Q: What is the target, and where does the binder sit on it?

A: The target is CheW, a bacterial chemotaxis protein, here from the Terrabacteria group. The site lies mostly along strands, where hydrophobic side chains and exposed backbone are flanked by charged residues. Every structure and change in binding described here is predicted, not measured.

Q: Here is the CheW sequence: MENQIVVFKLGREFYGVEIAAVEGIIKMQAITSVPKSPEFVEGVTNLRGTVLPVVDMRKRFGLPAAEETKETRIIVVEMNGLTVGMVVDAVNEVLRVPVEDIEPPSPMVATVDSAFITGIAKVSDRLIILLDLAKVLTLHEQAELTALPAG

And here is the starting design, a 92-residue minibinder: GREIVQMTKKELLEKLKKEMGDEFDEDEIIKILEYLSIDKKGKVLISADYDEKNKEVELDIYFSYEDKEKIEKLYKKYEKYFEKVILEELNQ

Predicted structure:
Amino acid sequence: MENQIVVFKLGREFYGVEIAAVEGIIKMQAITSVPKSPEFVEGVTNLRGTVLPVVDMRKRFGLPAAEETKETRIIVVEMNGLTVGMVVDAVNEVLRVPVEDIEPPSPMVATVDSAFITGIAKVSDRLIILLDLAKVLTLHEQAELTALPAG
Amino acid sequence: GREIVQMTKKELLEKLKKEMGDEFDEDEIIKILEYLSIDKKGKVLISADYDEKNKEVELDIYFSYEDKEKIEKLYKKYEKYFEKVILEELNQ
Repeated sequence: MENQIVVFKLGREFYGVEIAAVEGIIKMQAITSVPKSPEFVEGVTNLRGTVLPVVDMRKRFGLPAAEETKETRIIVVEMNGLTVGMVVDAVNEVLRVPVEDIEPPSPMVATVDSAFITGIAKVSDRLIILLDLAKVLTLHEQAELTALPAG
Repeated sequence: GREIVQMTKKELLEKLKKEMGDEFDEDEIIKILEYLSIDKKGKVLISADYDEKNKEVELDIYFSYEDKEKIEKLYKKYEKYFEKVILEELNQ
């Protein structure tokens, strides 16, 4: 059995989400700031008539800020029943990873809180930190995203 | 603007066959589609940057690679047909 994983980059680390949660990957587009939103929320964006919140994943994980480049992407995911855009440094590839090649989270190989992690995949010479999208946002943060203006 | 393509592999294959006519190479097109990623709902993982003024698209396509160079070369051979089919879908 294999999982298909969308691999993306934040800083020097590689992360992955299961493709089953991914609704699309787009280039950066205009994001409308929302007053009183959490710091990691960039704002909202309009995608084909649907307004969705956009989360800066570097800020969410407490990583140093970075400027947008031509490689910056928004990964549109379903997260706890919400459609959310995740701003990431780059989307590298989609990998087919056998489930037996996914190891349990280890604090020695991951810099982010292990609560966000379902496992570690080792592919070639890279470690890919597999995210648990159900745990990336707290219940309070989920409520804040639901309260943002939506078209 | 940016669009997420709402097509299955089957729909994409049928539209490519129709658009390509005599130039349709089933083995090569099926090979490309074999590596094309899909979401849980069976829709292809393709987004488009649609230029409505010039009626053009630029596609952002994500393949599940074993041999990146080989699949990308094969896709490039048919890229204009993929663009045409997706452009027509976006205009509906």

What holds them together?

A: Binder Leu45 and Tyr62 cover a patch formed by CheW Ile19, Ile25 and Val91. Binder Glu3, Glu58 and Asp60 form salt bridges with CheW Arg48, Lys27 and Arg73, respectively. From here on, residues belong to the binder unless marked as CheW's, and the baseline is the best design so far.

Q: Can you tell me whether p.Ser37Glu/p.Lys40Arg/p.Glu58Arg/p.Asp60Asn damages the interface?

A: No, binding likely holds, though the variant has no reliable placement, so this is uncertain. In the baseline, loop residues Ser37 and Lys40 lie by CheW Ile19 and Ala20. Replacing the third strand's acids should cost the bridges to CheW Lys27 and Arg73, so the contacts don't explain the tie. The starting design stays.

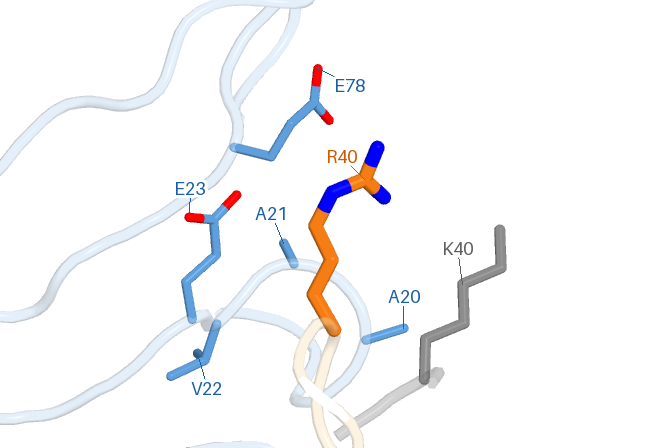
The p.Lys40Arg site near CheW Ala20 and Glu23, with the old side chain gray, the new one orange and target residues blue. These views use one predicted model apiece and draw its polar contacts as dashes; some don't hold up in repeat predictions, and the text doesn't count them.

Q: What happens to binding with p.Arg2Gly/p.Asp60Glu/p.Tyr65Lys?

A: It probably improves, and this becomes the baseline. In the first strand, Arg2's hydrogen bonds to the backbone of CheW Lys27 and Met28 give way to a bond from Gly2's backbone to CheW Gln29. Glu60 keeps the bridge to CheW Arg73. Loop residue Lys65 rests against CheW Glu93 and Leu95, where tyrosine made little contact. That packing may outweigh the like charge of nearby CheW Arg126 and Ser64's lost bond to CheW Gln4.

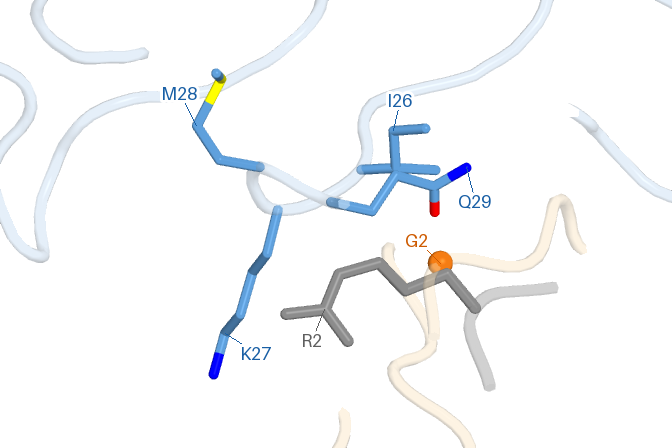
The p.Arg2Gly site beside CheW Lys27, Met28 and Gln29.

Q: Is the binder worse than the baseline after p.Tyr62Val/p.Ser64Tyr?

A: No, it is predicted to bind better, and both mutations carry forward. On the third strand, Val62 keeps tyrosine's contacts with CheW Ile25 and Val91 and adds CheW Glu93 and Val94. Where Ser64 only grazed CheW Val94, Tyr64 lies against CheW Gln4, Val94 and Arg96, hydrogen-bonding to the glutamine. Phe63 also pairs backbones with CheW Val94, so moving the ring into the loop may let the chains fit more closely.

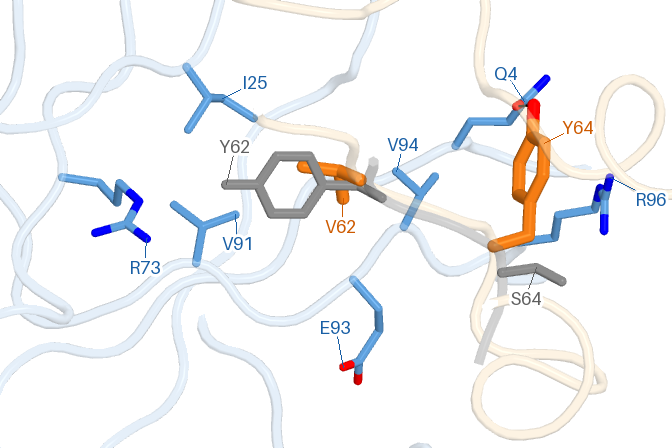
The p.Tyr62Val/p.Ser64Tyr sites with CheW Gln4, Ile25, Val91 and Val94.

Q: Does p.Ile4Gln/p.Val62Ile damage the interface?

A: Yes, binding likely suffers badly, and the baseline stands. Loop residue Ile4 had nestled against CheW Glu23, Gly24 and Leu47, and Val62 against the patch around CheW Val91. A polar group at 4 or extra bulk at 62 could be responsible, but no dependable structure emerges to distinguish them.

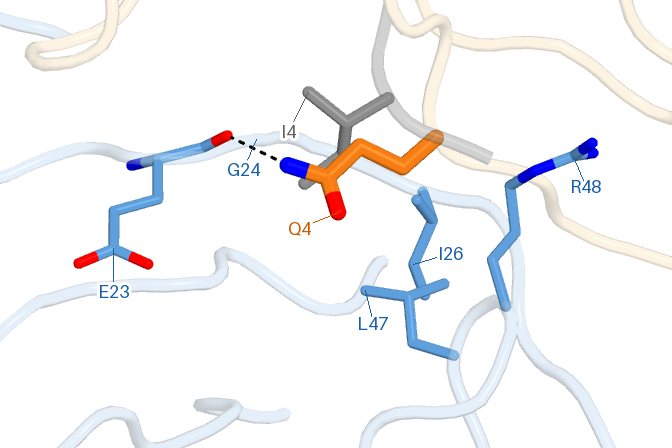
The p.Ile4Gln site near CheW Gly24, Ile26 and Leu47.

Q: What happens when the binder carries p.Gln6Met/p.Tyr64Met?

A: Binding probably deteriorates, so neither is kept. Met64 still touches CheW Val94 and Arg96 but loses the packing and hydrogen bond with CheW Gln4, while Val62 slips off CheW Val94. Loop position 6 loses only a faint contact with CheW Arg48, making the missing tyrosine the likelier cause.

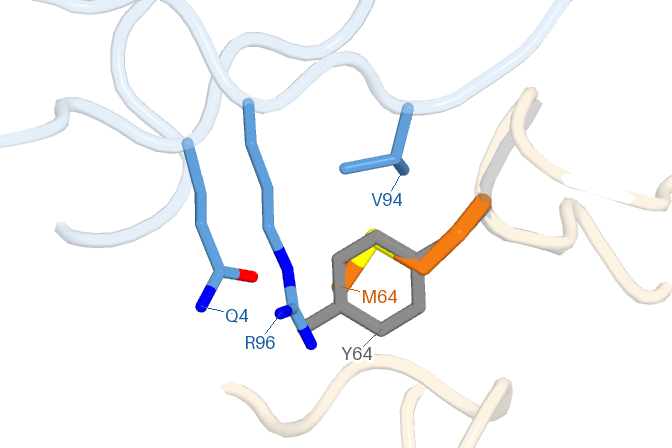
The p.Tyr64Met site with CheW Gln4, Val94 and Arg96.

Q: Is the binder worse after p.Gly2Ser/p.Glu60Asp?

A: Yes, it is predicted to bind far worse, and both are dropped. Gly2 had bonded to CheW Gln29, while Glu60 lay against CheW Ile25 and bridged to CheW Arg73. Serine restricts the backbone and aspartate shortens the acid's reach, but with the variant's position unresolved, either explanation is a guess.

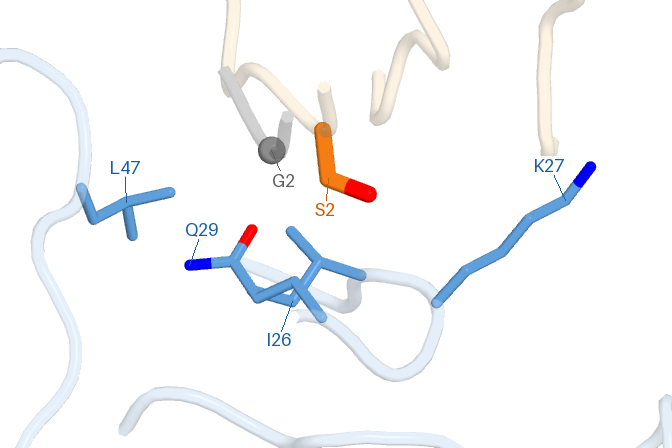
The p.Gly2Ser site near CheW Lys27 and Gln29.

Q: Would p.Asp39Asn damage the interface?

A: No, it likely benefits binding, and Asn39 joins the baseline. This loop residue goes from brushing CheW Val22 to brushing CheW Ile19, Val22 and Glu23, while Leu45 and Val62 lose some packing. Those contacts hardly explain a gain; removing a negative charge near CheW Glu23 plausibly does.

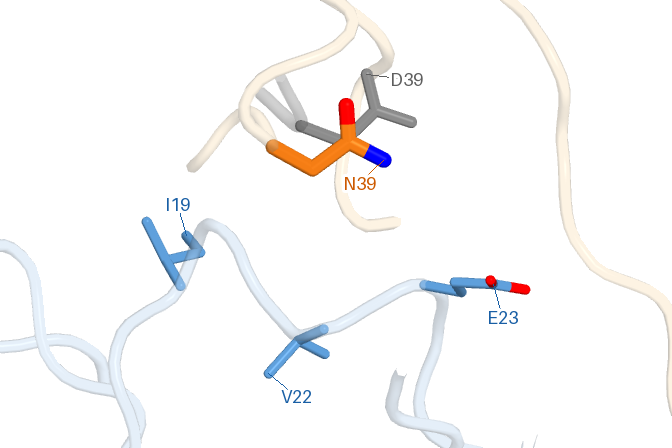
The p.Asp39Asn site beside CheW Ile19, Val22 and Glu23.

Q: How does binding respond to p.Ser47Pro/p.Tyr64Ser/p.Lys68Asp?

A: It probably deteriorates sharply, leaving the baseline unchanged. The binder docks differently, with Pro47 on CheW Val94, whereas Ser47 bonded to the backbone of CheW Ile25. Ser64 retains little of tyrosine's contact. In the third helix, Asp68 loses lysine's bond to the backbone of CheW Asn92 and its bridge to CheW Glu93. Proline may also distort the second strand, so any of these mutations could be responsible.

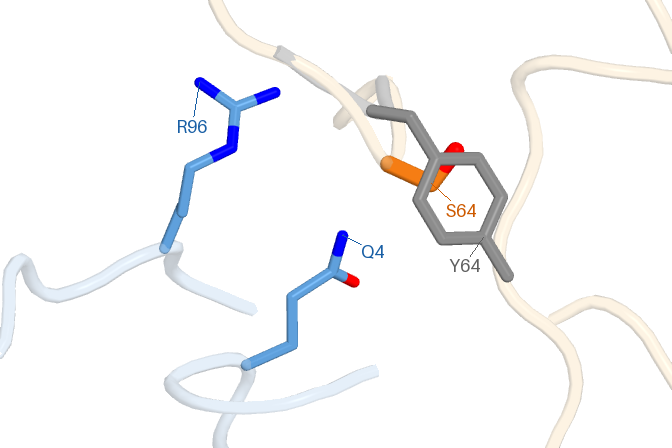
The p.Tyr64Ser site near CheW Gln4 and Arg96, with the old binder overlaid on the new pose.

Q: Is the binder worse than the baseline after p.Ile4Leu/p.Ser37Pro/p.Ser47Ala/p.Glu58Asp?

A: No, it is expected to bind better, and all four stay. Leu4 trades CheW Glu23 and Val76 for CheW Ile26, and Pro37 settles onto CheW Val94. Ala47 exchanges serine's hydrogen bond for packing against CheW Ile25 and Ile26, while Asp58 preserves the bridge to CheW Lys27. Asn39 and Lys41 also engage CheW Glu23. Better hydrophobic coverage may contribute, though no single mutation can take the credit.

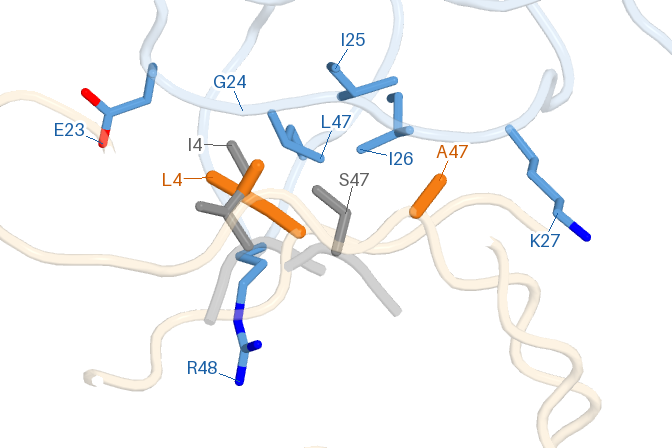
The p.Ile4Leu/p.Ser47Ala sites with CheW Gly24, Ile25, Ile26 and Leu47.

Q: Does p.Asp27Glu/p.Ile30Lys/p.Ile38Val harm the interface?

A: No, binding likely benefits, and this becomes the baseline. Positions 27 and 30, in the second helix, make no lasting contact with CheW before or after, and loop residue 38 only skims CheW Ile19 either way. The contacts don't explain the gain.

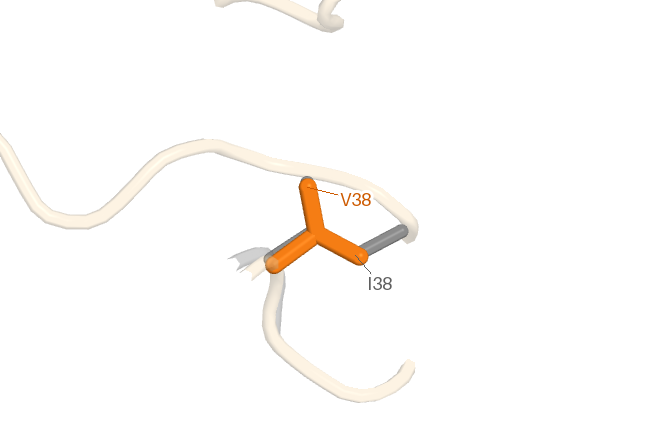
The p.Ile38Val site, with no CheW residue close enough to draw.

Q: What happens with p.Gly1Asn/p.Gly2Ser/p.Asn39Phe/p.Ala47Leu?

A: Binding probably weakens, so the variant is set aside. Phe39 reaches CheW Val6, Ile19, Val22 and Ile25 but forfeits asparagine's bonds to the backbone of CheW Val22 and Glu23. Leu47 shifts from CheW Ile25 toward CheW Lys27, which Ser2 also touches, and Asn1 has no stable partner. Glu3's bridge to CheW Arg48 goes too. The added packing apparently cannot repay these losses.

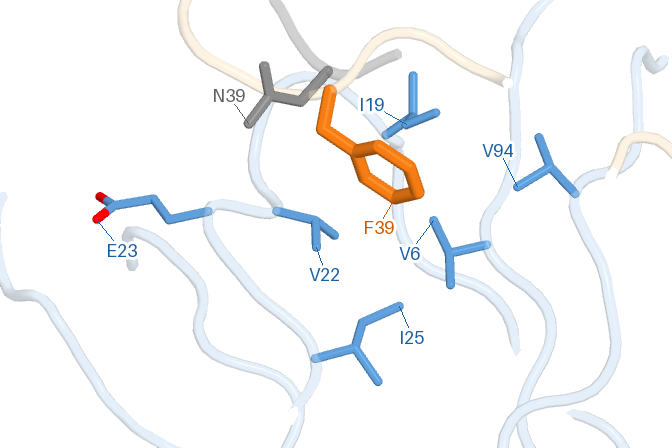
The p.Asn39Phe site among CheW Val6, Ile19, Val22 and Ile25.

Q: Is the binder worse after p.Lys65His?

A: Yes, predicted binding is far worse, and Lys65 stays. Lysine had lain along CheW Glu93 and Leu95 and paired backbones with CheW Val94. A rigid ring may fit this loop poorly, but there is no trustworthy model of its contacts.

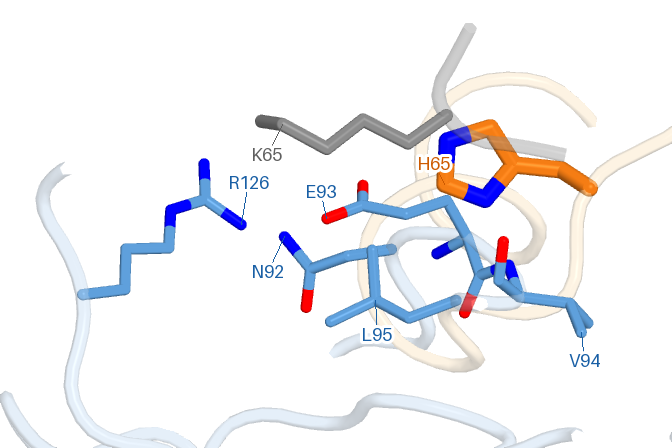
The p.Lys65His site near CheW Glu93, Leu95 and Arg126, with the variant overlaid on the earlier pose.

Q: Can you tell me whether p.Glu3Trp/p.Lys65Glu damages the interface?

A: Yes, binding likely suffers, and neither is kept. In the first strand, Trp3 leans on CheW Arg48 in place of a salt bridge. Glu65 keeps lysine's packing and backbone bond without the like charge near CheW Arg126. The lost bridge is the visible suspect, though Glu65 is not cleared.

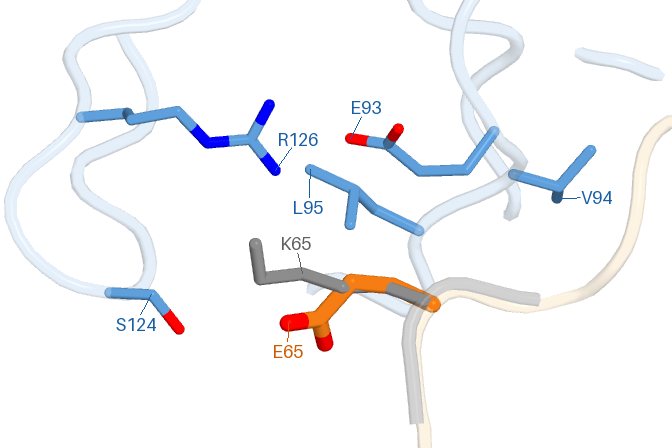
The p.Lys65Glu site with CheW Glu93, Leu95 and Arg126.

Q: What does p.Leu4Ile/p.Glu66Pro do to binding?

A: It probably deteriorates, so the baseline holds. Ile4 keeps leucine's partners and adds CheW Val76, but loop residue Pro66 loses glutamate's bridge to CheW Arg96. Lys41's bridge to CheW Glu23 also disappears, as does Leu45's contact with CheW Ile25. Lost charge pairing may be part of the cost.

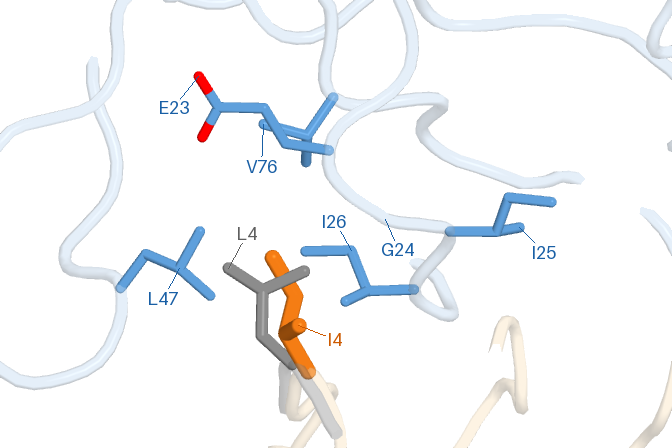
The p.Leu4Ile site beside CheW Gly24, Ile26, Leu47 and Val76.

Q: Is the binder worse than the baseline after p.Tyr35Asn/p.Leu36Met/p.Lys65Gly?

A: No, it is predicted to bind better, and all three carry forward. Positions 35 and 36, where the second helix ends, have no regular CheW partner in either form. Gly65 gives up side-chain packing but keeps the backbone bond to CheW Val94. Relieving repulsion from CheW Arg126 may help, yet the histidine and glutamate variants also removed lysine, so glycine's flexibility or the other mutations may matter.

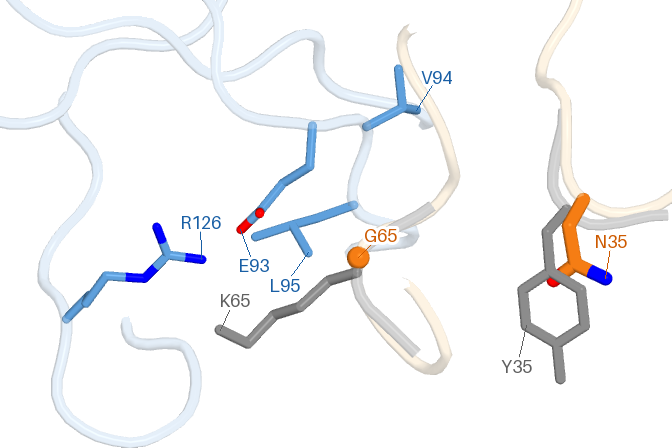
The p.Tyr35Asn/p.Lys65Gly sites, shown with CheW Glu93, Val94, Leu95 and Arg126.

Q: Would p.Lys41Arg/p.Leu45Val/p.Glu89Gly damage the interface?

A: Yes, binding likely suffers greatly, and none is retained. Arg41 still bridges from its loop to CheW Glu23, Val45 on the second strand still meets CheW Ile19 and Ile25, and position 89 stays off the interface. The contacts don't account for the drop. Valine might fill the patch less well, or glycine might destabilize the third helix.

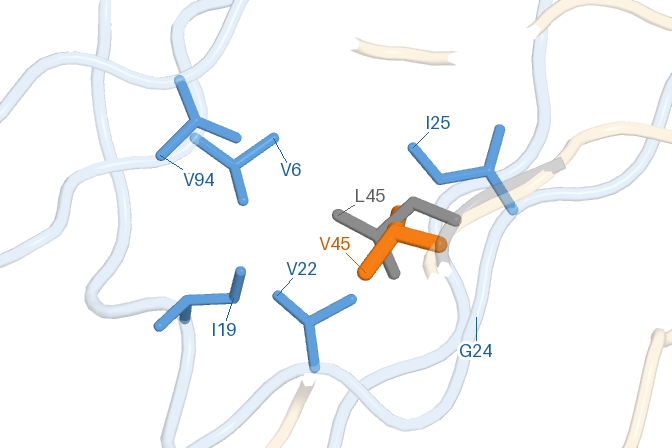
The p.Leu45Val site near CheW Ile19, Val22 and Ile25.

Q: What happens when the binder carries p.Gln6Glu/p.Lys40Thr/p.Glu66Asp?

A: Binding probably falls steeply, and the baseline remains. In the loops, Gln6 had grazed CheW Glu23, Lys40 had rested on CheW Ala20, and Glu66 had bridged to CheW Arg96. More negative charge near CheW Glu23, or a shorter acid at 66, could hurt, but the variant cannot be placed with confidence.

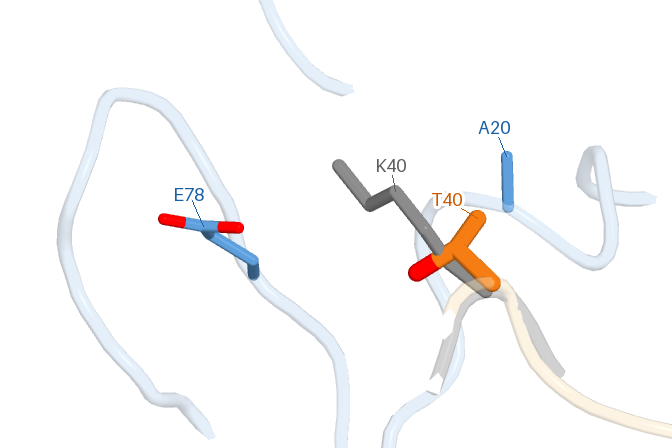
The p.Lys40Thr site near CheW Ala20 and Glu78, with the variant overlaid on the earlier pose.

Q: Is the binder worse after p.Gln6Tyr/p.Tyr64Phe/p.Gly65Glu/p.Glu72Lys?

A: Yes, it is expected to bind far worse, so these are dropped. Phe64 lacks the hydroxyl that presumably bonded to CheW Gln4, and Glu65 may constrain the loop that pairs with CheW Val94. Gln6 had scarcely met CheW, and Glu72, in the third helix, had no lasting contact. Without a credible arrangement for the variant, the cause stays open.

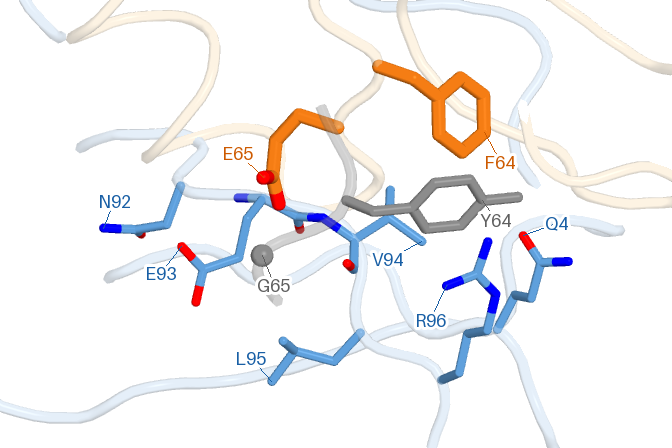
The p.Tyr64Phe/p.Gly65Glu sites near CheW Gln4, Val94 and Arg96, with the variant overlaid on the earlier pose.

Q: Which design is best overall?

A: The baseline established by p.Tyr35Asn/p.Leu36Met/p.Lys65Gly. It is predicted to bind far better than the start, with a confidently modelled interface. Its sequence is: GGELVQMTKKELLEKLKKEMGDEFDEEEIKKILENMPVNKKGKVLIAADYDEKNKEVDLEIVFYGEDKEKIEKLYKKYEKYFEKVILEELNQ

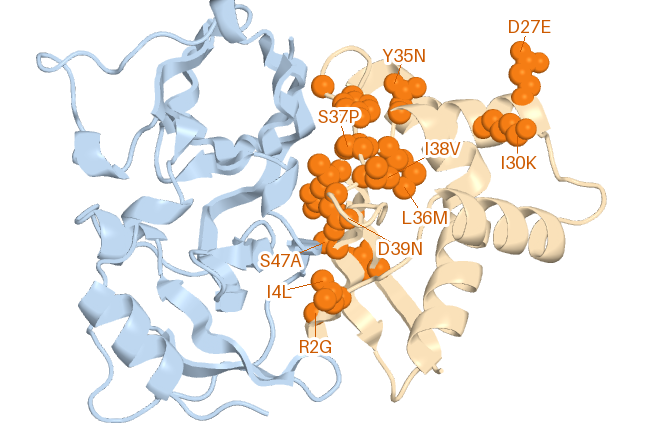
The whole final complex, with CheW pale blue, the binder pale orange and side chains that differ from the start as orange spheres.

Q: What does CheW want from a binder?

A: The predictions favor closely fitted nonpolar side chains in the middle: Leu4 and Ala47 at CheW Ile26, Leu45 at CheW Ile19 and Ile25, Val62 at CheW Val91, and Pro37 at CheW Val94. They also favor hydrogen bonds to CheW's backbone, from Gly2 to CheW Met28, from a neutral Asn39 to CheW Val22 and Glu23, and from Phe63 and Gly65 to CheW Val94. Tyr64 supplies both a ring and a bond to CheW Gln4.

Around the rim, the preferred charges are complementary: Asp58, Glu60 and Glu66 face CheW Lys27, Arg73 and Arg96, while Lys41 and Lys68 face CheW Glu23 and Glu93.

The clearest things to avoid, each isolated by a single mutation, are aspartate at 39 and histidine at 65. More tentatively, since they come in combinations, the predictions disfavor serine at 2, glutamine at 4, proline or leucine at 47, and replacing Leu45, Tyr64 or Glu66.